# Reading the Strand Face of a Ribosomal Protein, Residue by Residue

Some protein surfaces offer a binder neither a deep pocket nor a uniform greasy patch. The site here lies mostly on strands, where oily residues (Leu50, Ile52, Val54, Val62, Phe97) sit among charged ones (Asp53, Arg58, Lys59, Glu95). A binder has to cover the first group without stranding the second, since a charge buried without a partner is costly.

The target is 40S ribosomal protein S7 from Pentapetalae, a component of the small ribosomal subunit; the sequence may be one domain of it. The binder is a nanobody. All structures and outcomes here were computed, not measured.

Target sequence: MYTSRQKIHKDKDAEPTEFEESVAQALFDMENTNQELKSELKDLYINSALQIDVSGNRKAVVIHVPYRLRKAFRKIHVRLVRELEKKFSGKVPFELFSY

Starting nanobody: DVQLVESGGGLVHPGGSLRLSCAASGRTSSIVGMGWFRQAPGKDREFVAAILWISGNTYYADSVQGRFTISRDNDKNSVYLQMNSLKPEDTAVYYCAAITLNARGTRVERYDYWGRGTQVTVSS

Structure prediction before any mutation:
Amino acid sequence: MYTSRQKIHKDKDAEPTEFEESVAQALFDMENTNQELKSELKDLYINSALQIDVSGNRKAVVIHVPYRLRKAFRKIHVRLVRELEKKFSGKVPFELFSY
Amino acid sequence: DVQLVESGGGLVHPGGSLRLSCAASGRTSSIVGMGWFRQAPGKDREFVAAILWISGNTYYADSVQGRFTISRDNDKNSVYLQMNSLKPEDTAVYYCAAITLNARGTRVERYDYWGRGTQVTVSS
């Protein structure tokens, strides 16, 4: 069975966190189930996903994408963020970040 | 890795204004957000404001909403806190802080780098 690992690539073989795996799984699920994003997500992956405490009770998620993929992610940014927020109950804003 | 230096603090009368600056240096390309915290004598450090680097989204504590504005200068790796309508209750040491992306396996969940602070005193 394919895992979500193809949607996340860490430096020096570091292991993704449990949260990063959940984001990678969401991307994998979208690629396989969302007809509008399927071809757009092919061959895309992220480097990391961070859940940050902005103010103790307010959180945000920052997703780091590879610089060479920045244009592809920008093309689908609005749709991708909307779907990710739906997957995570809409309670946490998502930010894409290109290194 | 990242060094943060605050400036702009001082003494001001109630109702006055101050503008704090925080200059970041070092590995600044890893910054994903910056914010301001404050600590009054005998109290816990509290959140004041934050700005996320890519989106520019801003966040404010309820006690400063509408009076304080956080902003970023893209060219100078700096953030600013414009403080208007200052009250004696705003008296505190104000700290700049940064959240960074750490690709070496360290989980980044909160502010990892802090400045030394700048004193703001609001008094007659």

Numbers run sequentially along each chain, not by an antibody scheme. In the starting model, the nanobody's Val32 (CDR1) touched the target's Val62 and Phe97. From CDR2, Ser55 hydrogen-bonded to Glu95 and Tyr59 lay against Val54 and Arg58. From CDR3, Leu101 met Leu50 and His64.

## CDR3 and CDR2 against the strands

Round 1 combined A103R and E109F, both in CDR3. The pair was predicted to be harmless, ranking about level with the start, which remained the running best. Ala103 had brushed Asp11, and Arg103 brushed Tyr99 instead. Glu109 had made only slight contact with the strand; Phe109 lay against Leu50 and Ile52, its backbone pairing with that of Gln51 and Asp53. The nanobody's Arg110 also gained a salt bridge with Asp53, but Val32 lost Val62 and Phe97. Those gains and losses may have offset each other.

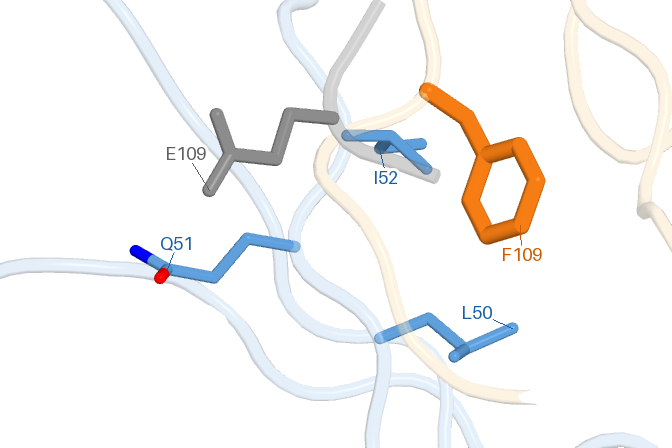
E109F beside the target's Leu50, Gln51 and Ile52, with the old side chain in gray, the new one in orange and the target's residues in blue. Each close-up shows one of several predicted models, with close polar atoms joined by dashes; the text follows the consensus of the predictions, so the two can differ.

Round 2 changed two CDR2 residues, L52D and Y59I. The predicted effect was strongly negative, and the running best stood. Leu52 had rested on Glu95, and Tyr59 on Val54 and Arg58. With both replaced, the model could not place the nanobody reliably, so there are no new contacts to interpret. A likely factor is the loss of an oily side chain at 52 and an aromatic one at 59, though the pair cannot say which mattered more.

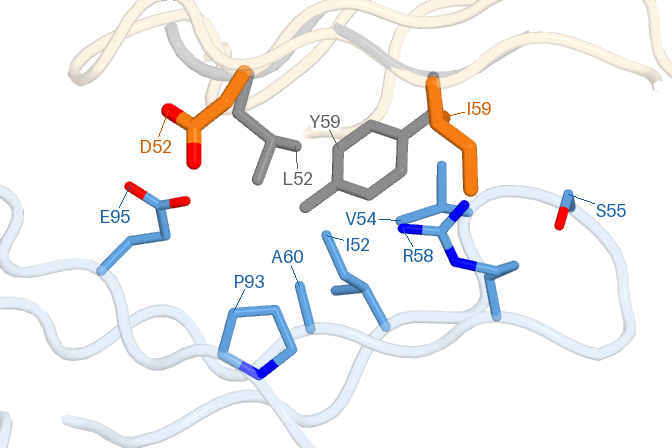
Y59I and L52D laid onto the earlier design's pose, near the target's Val54, Arg58 and Glu95.

Round 3 brought N57I in CDR2 together with L101W in CDR3. The calculation favored this pair, which became the running best. Asn57 had no steady contact with the target, while Ile57 met Pro93. Leu101 had touched Leu50 and His64; the larger Trp101 reached Ser48, Leu50, Val62, His64 and Phe97. More oily surface against a largely oily patch is a reasonable explanation, but the two replacements were not tested apart.

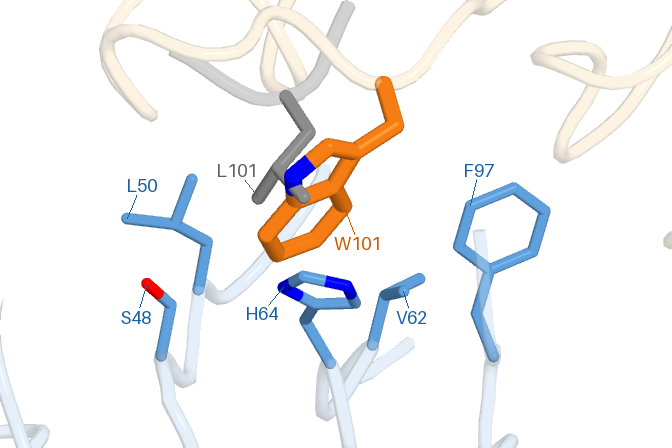
L101W among the target's Ser48, Leu50, Val62, His64 and Phe97.

## CDR1 and the polar side of CDR2

Round 4 was a single replacement in CDR1, S29F. It was predicted to be very harmful, and the running best was kept. Ser29 had only grazed the target's Tyr99, so little contact was at stake. With Phe29 the modelled complex lost its reliable placement. The bulk of the new ring may not have been tolerated there, but the contacts alone do not explain so large a drop.

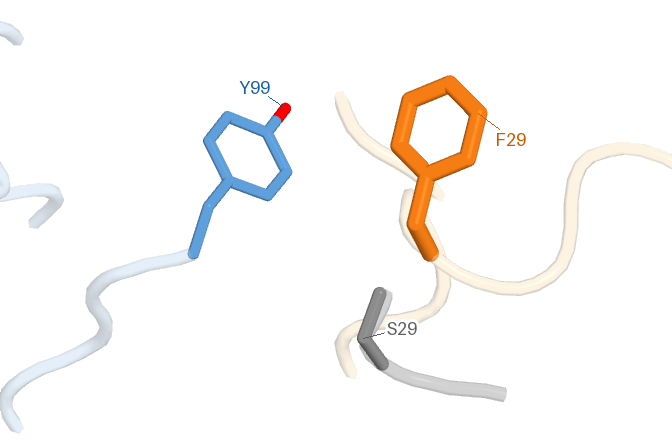
S29F near the target's Tyr99.

Round 5 tested Y59N on its own, in CDR2. The calculation disfavored it heavily, leaving the running best in place. Tyr59 had lain against Val54 and Arg58, and its side chain had hydrogen-bonded to the backbone of Lys59. Asparagine is polar and can hydrogen-bond too, yet no dependable pose emerged. It has no aromatic ring to cover Val54 and Arg58, which probably counted against it.

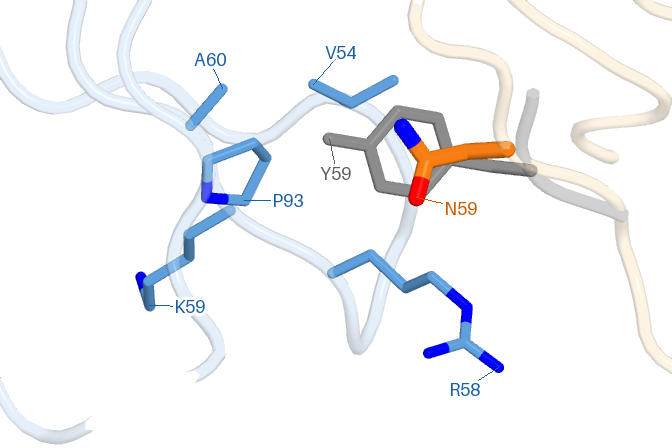
Y59N near the target's Val54, Arg58 and Lys59.

Round 6 put a large side chain at a small CDR2 position, S55Y. The predicted effect was strongly negative, and the running best did not change. Ser55 had held Glu95 twice, through its backbone and through its side chain. Tyrosine also carries a hydroxyl, but the model found no trustworthy position for the complex. Size is the likely problem, with too little room for anything larger than serine.

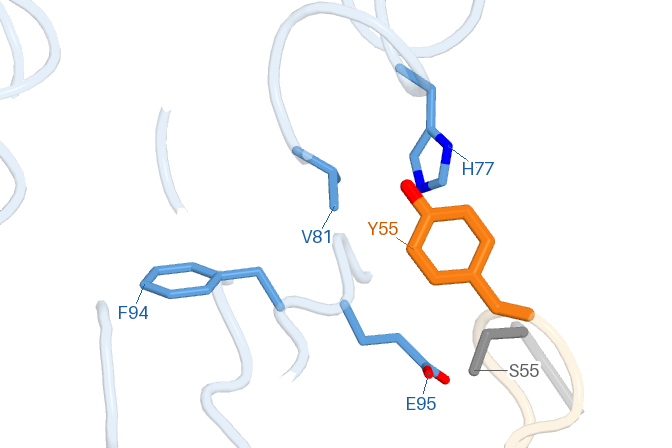
S55Y laid onto the earlier design's pose, near the target's His77, Phe94 and Glu95.

## The CDR3 stretch beside Leu50 and Ile52

Round 7 returned to position 109 in CDR3 with E109L alone. Its predicted effect was positive, and the design carrying it became the running best. Glu109 had sat against Ile52. Leu109 covered both Leu50 and Ile52, while its backbone paired with that of Gln51 and Asp53. An oily side chain probably suits these oily neighbors better than a charged one.

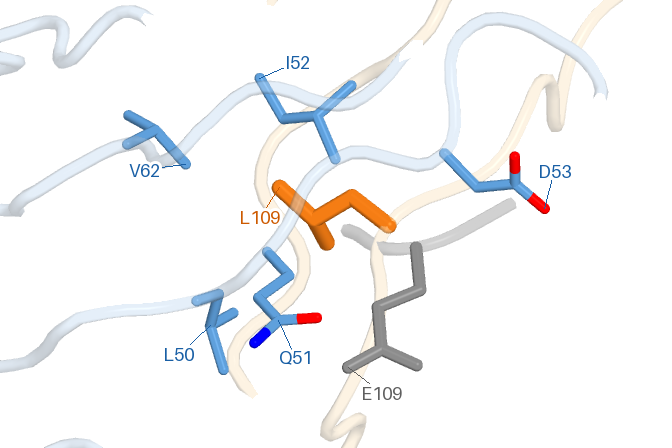
E109L against the target's Leu50 and Ile52, with Gln51 and Asp53 alongside.

Round 8 joined V32L in CDR1 to G105E in CDR3. The pair was predicted to be helpful and was carried forward as the running best. Val32 had touched only Phe97 in this design; Leu32 met Val62 as well. Gly105 had no steady contact, whereas Glu105 lay against Leu50. Elsewhere, Trp101 let go of Ser48 and Leu109 let go of Ile52. The longer leucine's wider oily contact may have helped, but the share due to each replacement is unknown.

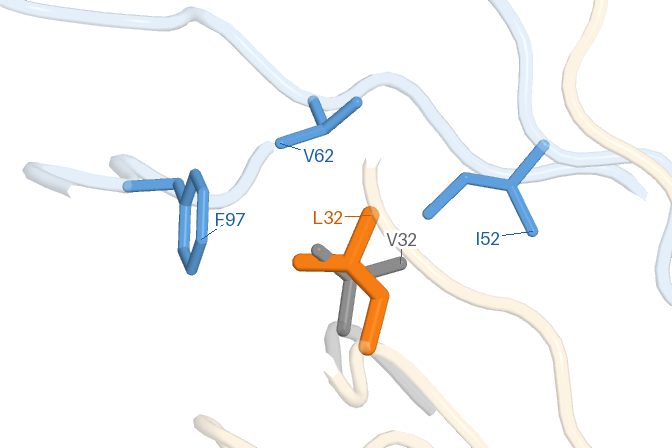
V32L near the target's Ile52, Val62 and Phe97.

Round 9 tried L109Q, a single replacement in CDR3. The calculation disfavored it strongly, so the running best stayed. Leu109 had been resting on Leu50, with its backbone paired to Gln51 and Asp53. Glutamine is of similar size but polar, and the pose was no longer reliable. Setting a polar group against Leu50 is the plausible cost.

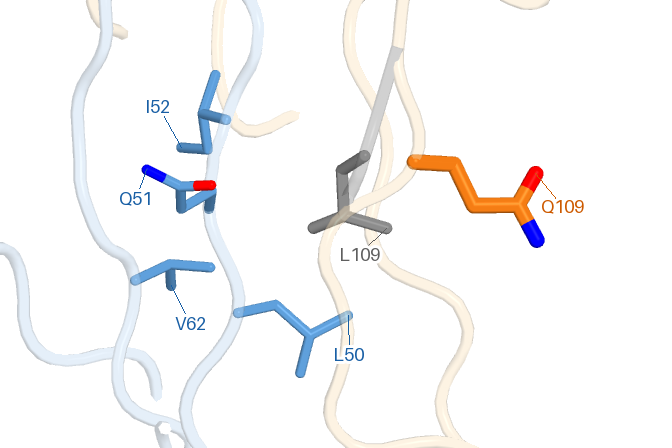
L109Q laid onto the earlier design's pose, near the target's Leu50, Gln51 and Ile52.

## CDR2 and CDR3 in combination

Round 10 paired two CDR2 replacements, I54M and Y59K. They were predicted to be very harmful together, and the running best held. Ile54 had touched Glu95 and Phe97, and Tyr59 had kept its place over Val54 and Arg58, bonded to the backbone of Lys59. Neither new side chain could be placed with confidence. Methionine is still oily, so the loss of the aromatic ring at 59 is the likelier trouble, though this pair does not prove it.

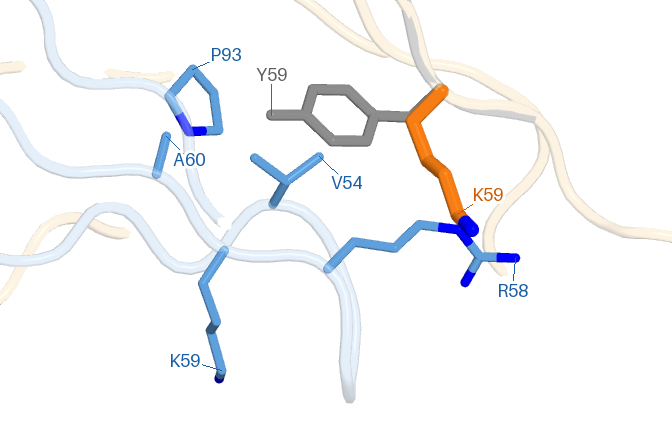
Y59K laid onto the earlier design's pose, near the target's Val54, Arg58 and Lys59.

Round 11 combined S55Y in CDR2 with R110G in CDR3. The predicted effect was strongly negative, and the running best was unchanged. Ser55 had been bonded to Glu95, and Arg110 had formed a salt bridge with Asp53. Glycine has no side chain with which to answer that negative charge, a plausible added cost to the bulk at 55. The model gave no reliable arrangement, and the two effects cannot be separated.

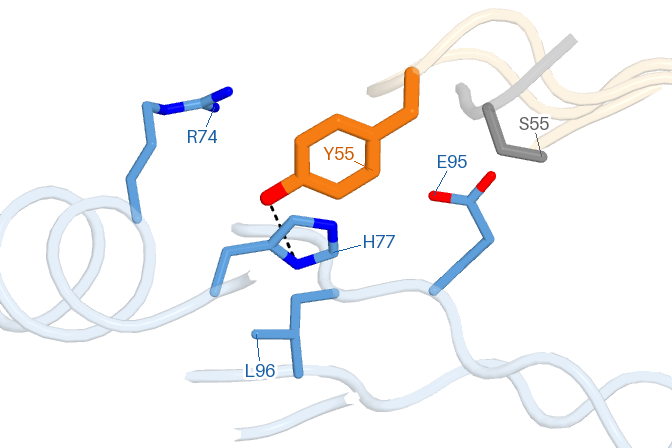
S55Y near the target's Arg74, His77, Glu95 and Leu96.

Round 12 changed two CDR3 residues, V108N and Y111S. The calculation disfavored them by a wide margin, and the running best remained. Val108 had touched Gln51. Tyr111 had lain against Val54 while its side chain hydrogen-bonded to that residue's backbone. Both replacements are polar and offer less oily surface, which may be why the modelled interface failed, but the blame cannot be divided.

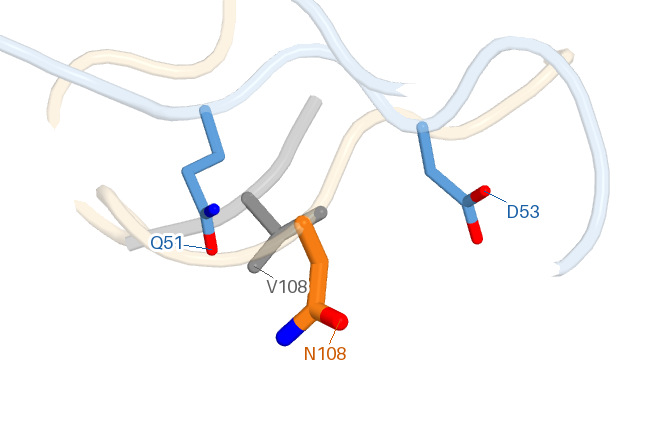
V108N laid onto the earlier design's pose, near the target's Gln51 and Asp53.

## The oily patch, Leu52 and Tyr59

Round 13 combined L32V in CDR1 with W101L in CDR3, restoring the starting residue at each position. The pair was predicted to be harmless, about level with the running best, which was kept. Val32 met Ile52 and Phe97 in place of Leu32's Val62 and Phe97. Leu101 gave up Leu50 and Val62 but kept His64 and Phe97, and added Tyr99, to which its backbone also hydrogen-bonded. All these side chains are oily, so the patch may accept more than one way of being covered.

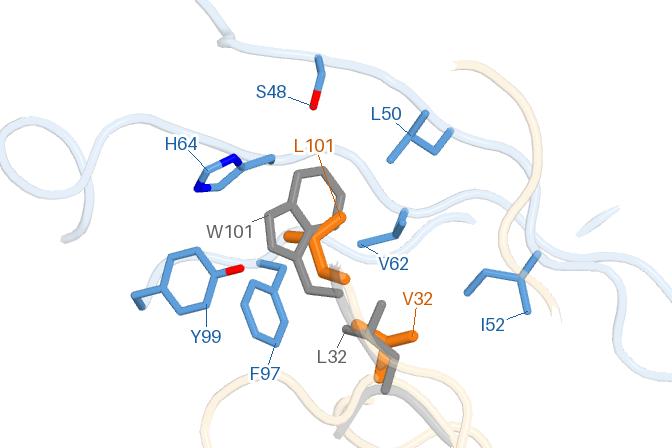
W101L and L32V among the target's Leu50, Ile52, Val62, His64, Phe97 and Tyr99.

Round 14 paired L52R in CDR2 with R107F in CDR3. This was predicted to be very harmful, and the running best stood. Leu52 had rested on Ala60 and Glu95, while Arg107 had paired backbone to backbone with Gln51. Arginine might have been expected to suit the negative Glu95, yet no dependable pose resulted. Losing the oily side chain at 52 may have mattered more, though R107F could equally be responsible.

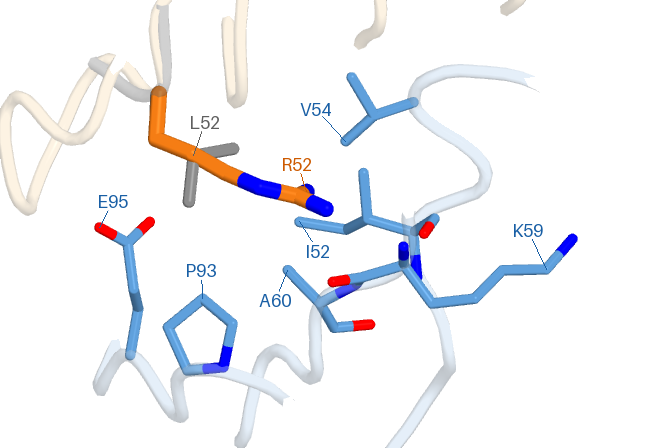
L52R laid onto the earlier design's pose, near the target's Ala60 and Glu95.

Round 15 made the small change Y59F in CDR2, which removes only a hydroxyl. The calculation rated it neutral, about equal to the running best, which was not replaced. Phe59 gave up the hydrogen bond to the backbone of Lys59, kept Val54 and Arg58, and added Pro93. The ring appears to matter more here than the hydroxyl.

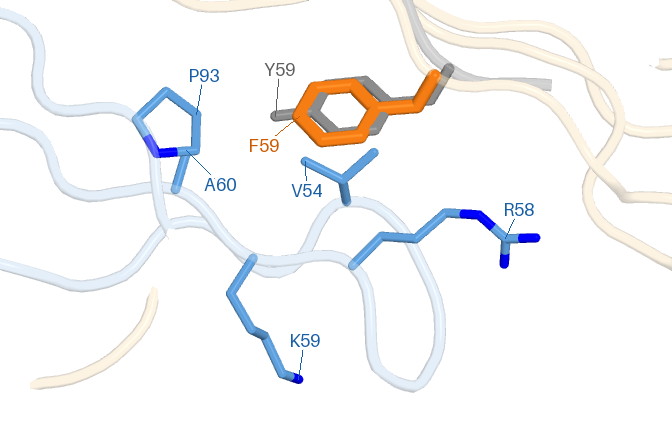
Y59F against the target's Val54, Arg58 and Pro93.

## Ser55 and its CDR3 partners

Round 16 set S55Y in CDR2 beside Y111W in CDR3. The predicted effect was strongly negative, and the running best stayed. This time the new side chains could be placed: Tyr55 touched His77 and Glu95 but lost serine's hydrogen bonds, and Trp111 kept its bond to the backbone of Val54 but no longer lay against that residue. Leu52 also lost Ala60, and Trp101 lost Leu50. The bulk at 55 may have disturbed its surroundings, though Y111W could have contributed.

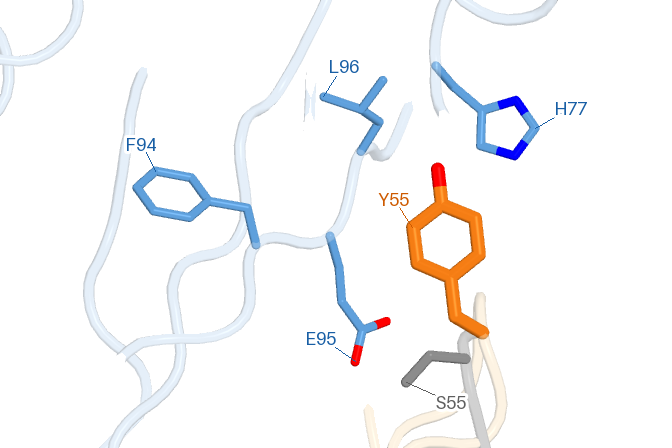
S55Y near the target's His77, Phe94, Glu95 and Leu96.

Round 17 placed a positive charge in CDR3 with L109R. It was predicted to be plainly harmful, and the running best was retained. Arg109 kept both the contact with Leu50 and the backbone pairing with Gln51 and Asp53. The losses lay elsewhere: Ser29 left Tyr99, Trp101 left Val62 and Glu105 left Leu50. A charged group among oily neighbors is the probable drawback.

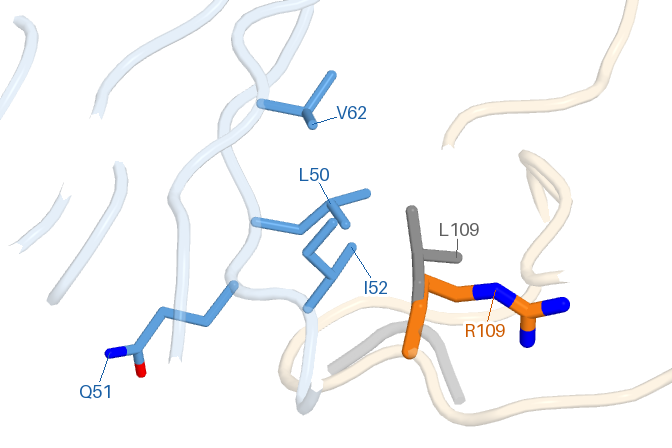
L109R near the target's Leu50, Gln51 and Ile52.

Round 18 made one of the gentlest replacements possible at position 55 in CDR2, S55T. The calculation still disfavored it strongly, and the running best held. Threonine keeps the hydroxyl and adds only a methyl group, yet the hold on Glu95 was no longer modelled reliably. This fits the idea that space around serine is very tight.

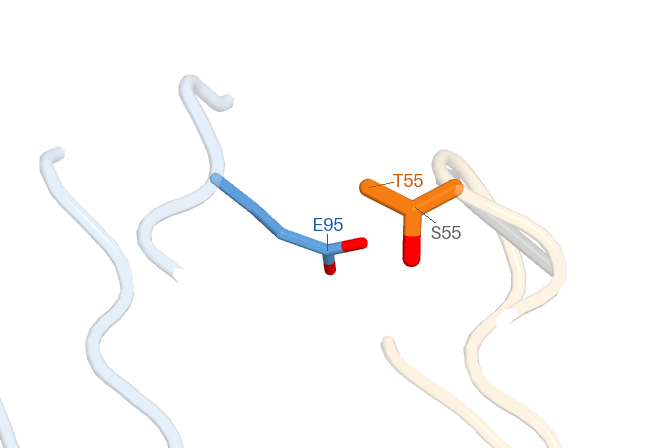
S55T laid onto the earlier design's pose, beside the target's Glu95.

Round 19 combined S55Y in CDR2 with V108L in CDR3. It was predicted to be very harmful, and the running best was left as it was. Ser55's bonds to Glu95 and Val108's contact with Gln51 both lost their dependable placement. Leucine is as oily as valine, so the bulk at 55 is the more likely cause, but V108L was never tested alone.

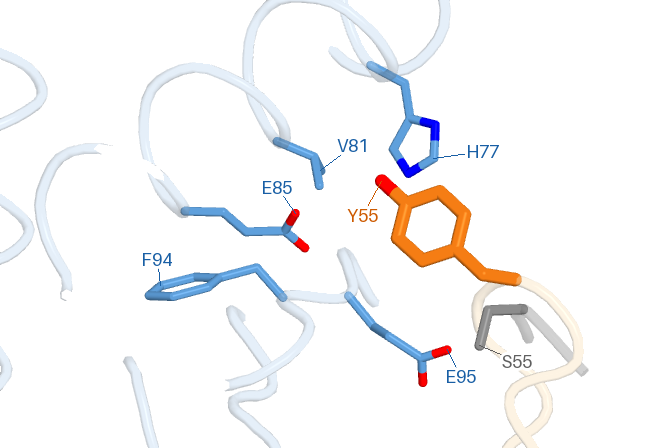
S55Y laid onto the earlier design's pose, near the target's His77, Phe94 and Glu95.

## The overall best

The best design was the one reached in round 8. It carries V32L, N57I, L101W, G105E and E109L, and its predicted binding is far better than the start's. Whether it binds in reality is unknown.

Best nanobody: DVQLVESGGGLVHPGGSLRLSCAASGRTSSILGMGWFRQAPGKDREFVAAILWISGITYYADSVQGRFTISRDNDKNSVYLQMNSLKPEDTAVYYCAAITWNARETRVLRYDYWGRGTQVTVSS

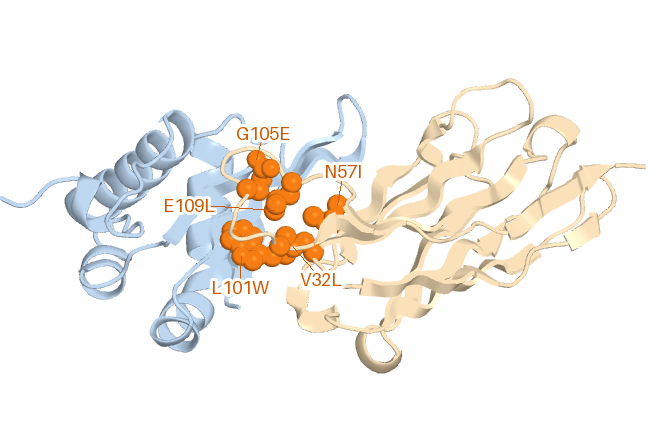
The whole final complex, with the target in pale blue, the nanobody in pale orange and the side chains that differ from the start as orange spheres.

## What this target wants from a binder

The predictions favor oily side chains over the patch formed by Leu50, Ile52, Val62 and Phe97. Position 109 gives the clearest evidence: leucine was favored over glutamate, glutamine and arginine. Phenylalanine there was tried only alongside A103R, with no net gain. Positions 32 and 101 also face this patch. Leucine and tryptophan serve in the best design, but valine and leucine together did about as well, so oiliness seems to matter more than one exact shape. Ile57 and Glu105 arrived with other replacements, and their own value is unproven.

On the other side of the site, position 59 wants an aromatic ring over Val54 and Arg58. Phenylalanine matched tyrosine, while asparagine failed alone and isoleucine and lysine failed in company. Position 55 wants serine, small and bonded to Glu95; even threonine was strongly disfavored. Leucine looks best kept at 52, where aspartate and arginine both failed, though each had a partner.

The predictions also favor keeping Arg110 opposite Asp53 and Tyr111 against Val54, with less certainty because neither was tested alone. What they advise against is added bulk at 29 or 55, polar or charged groups at 109, and the loss of the ring at 59.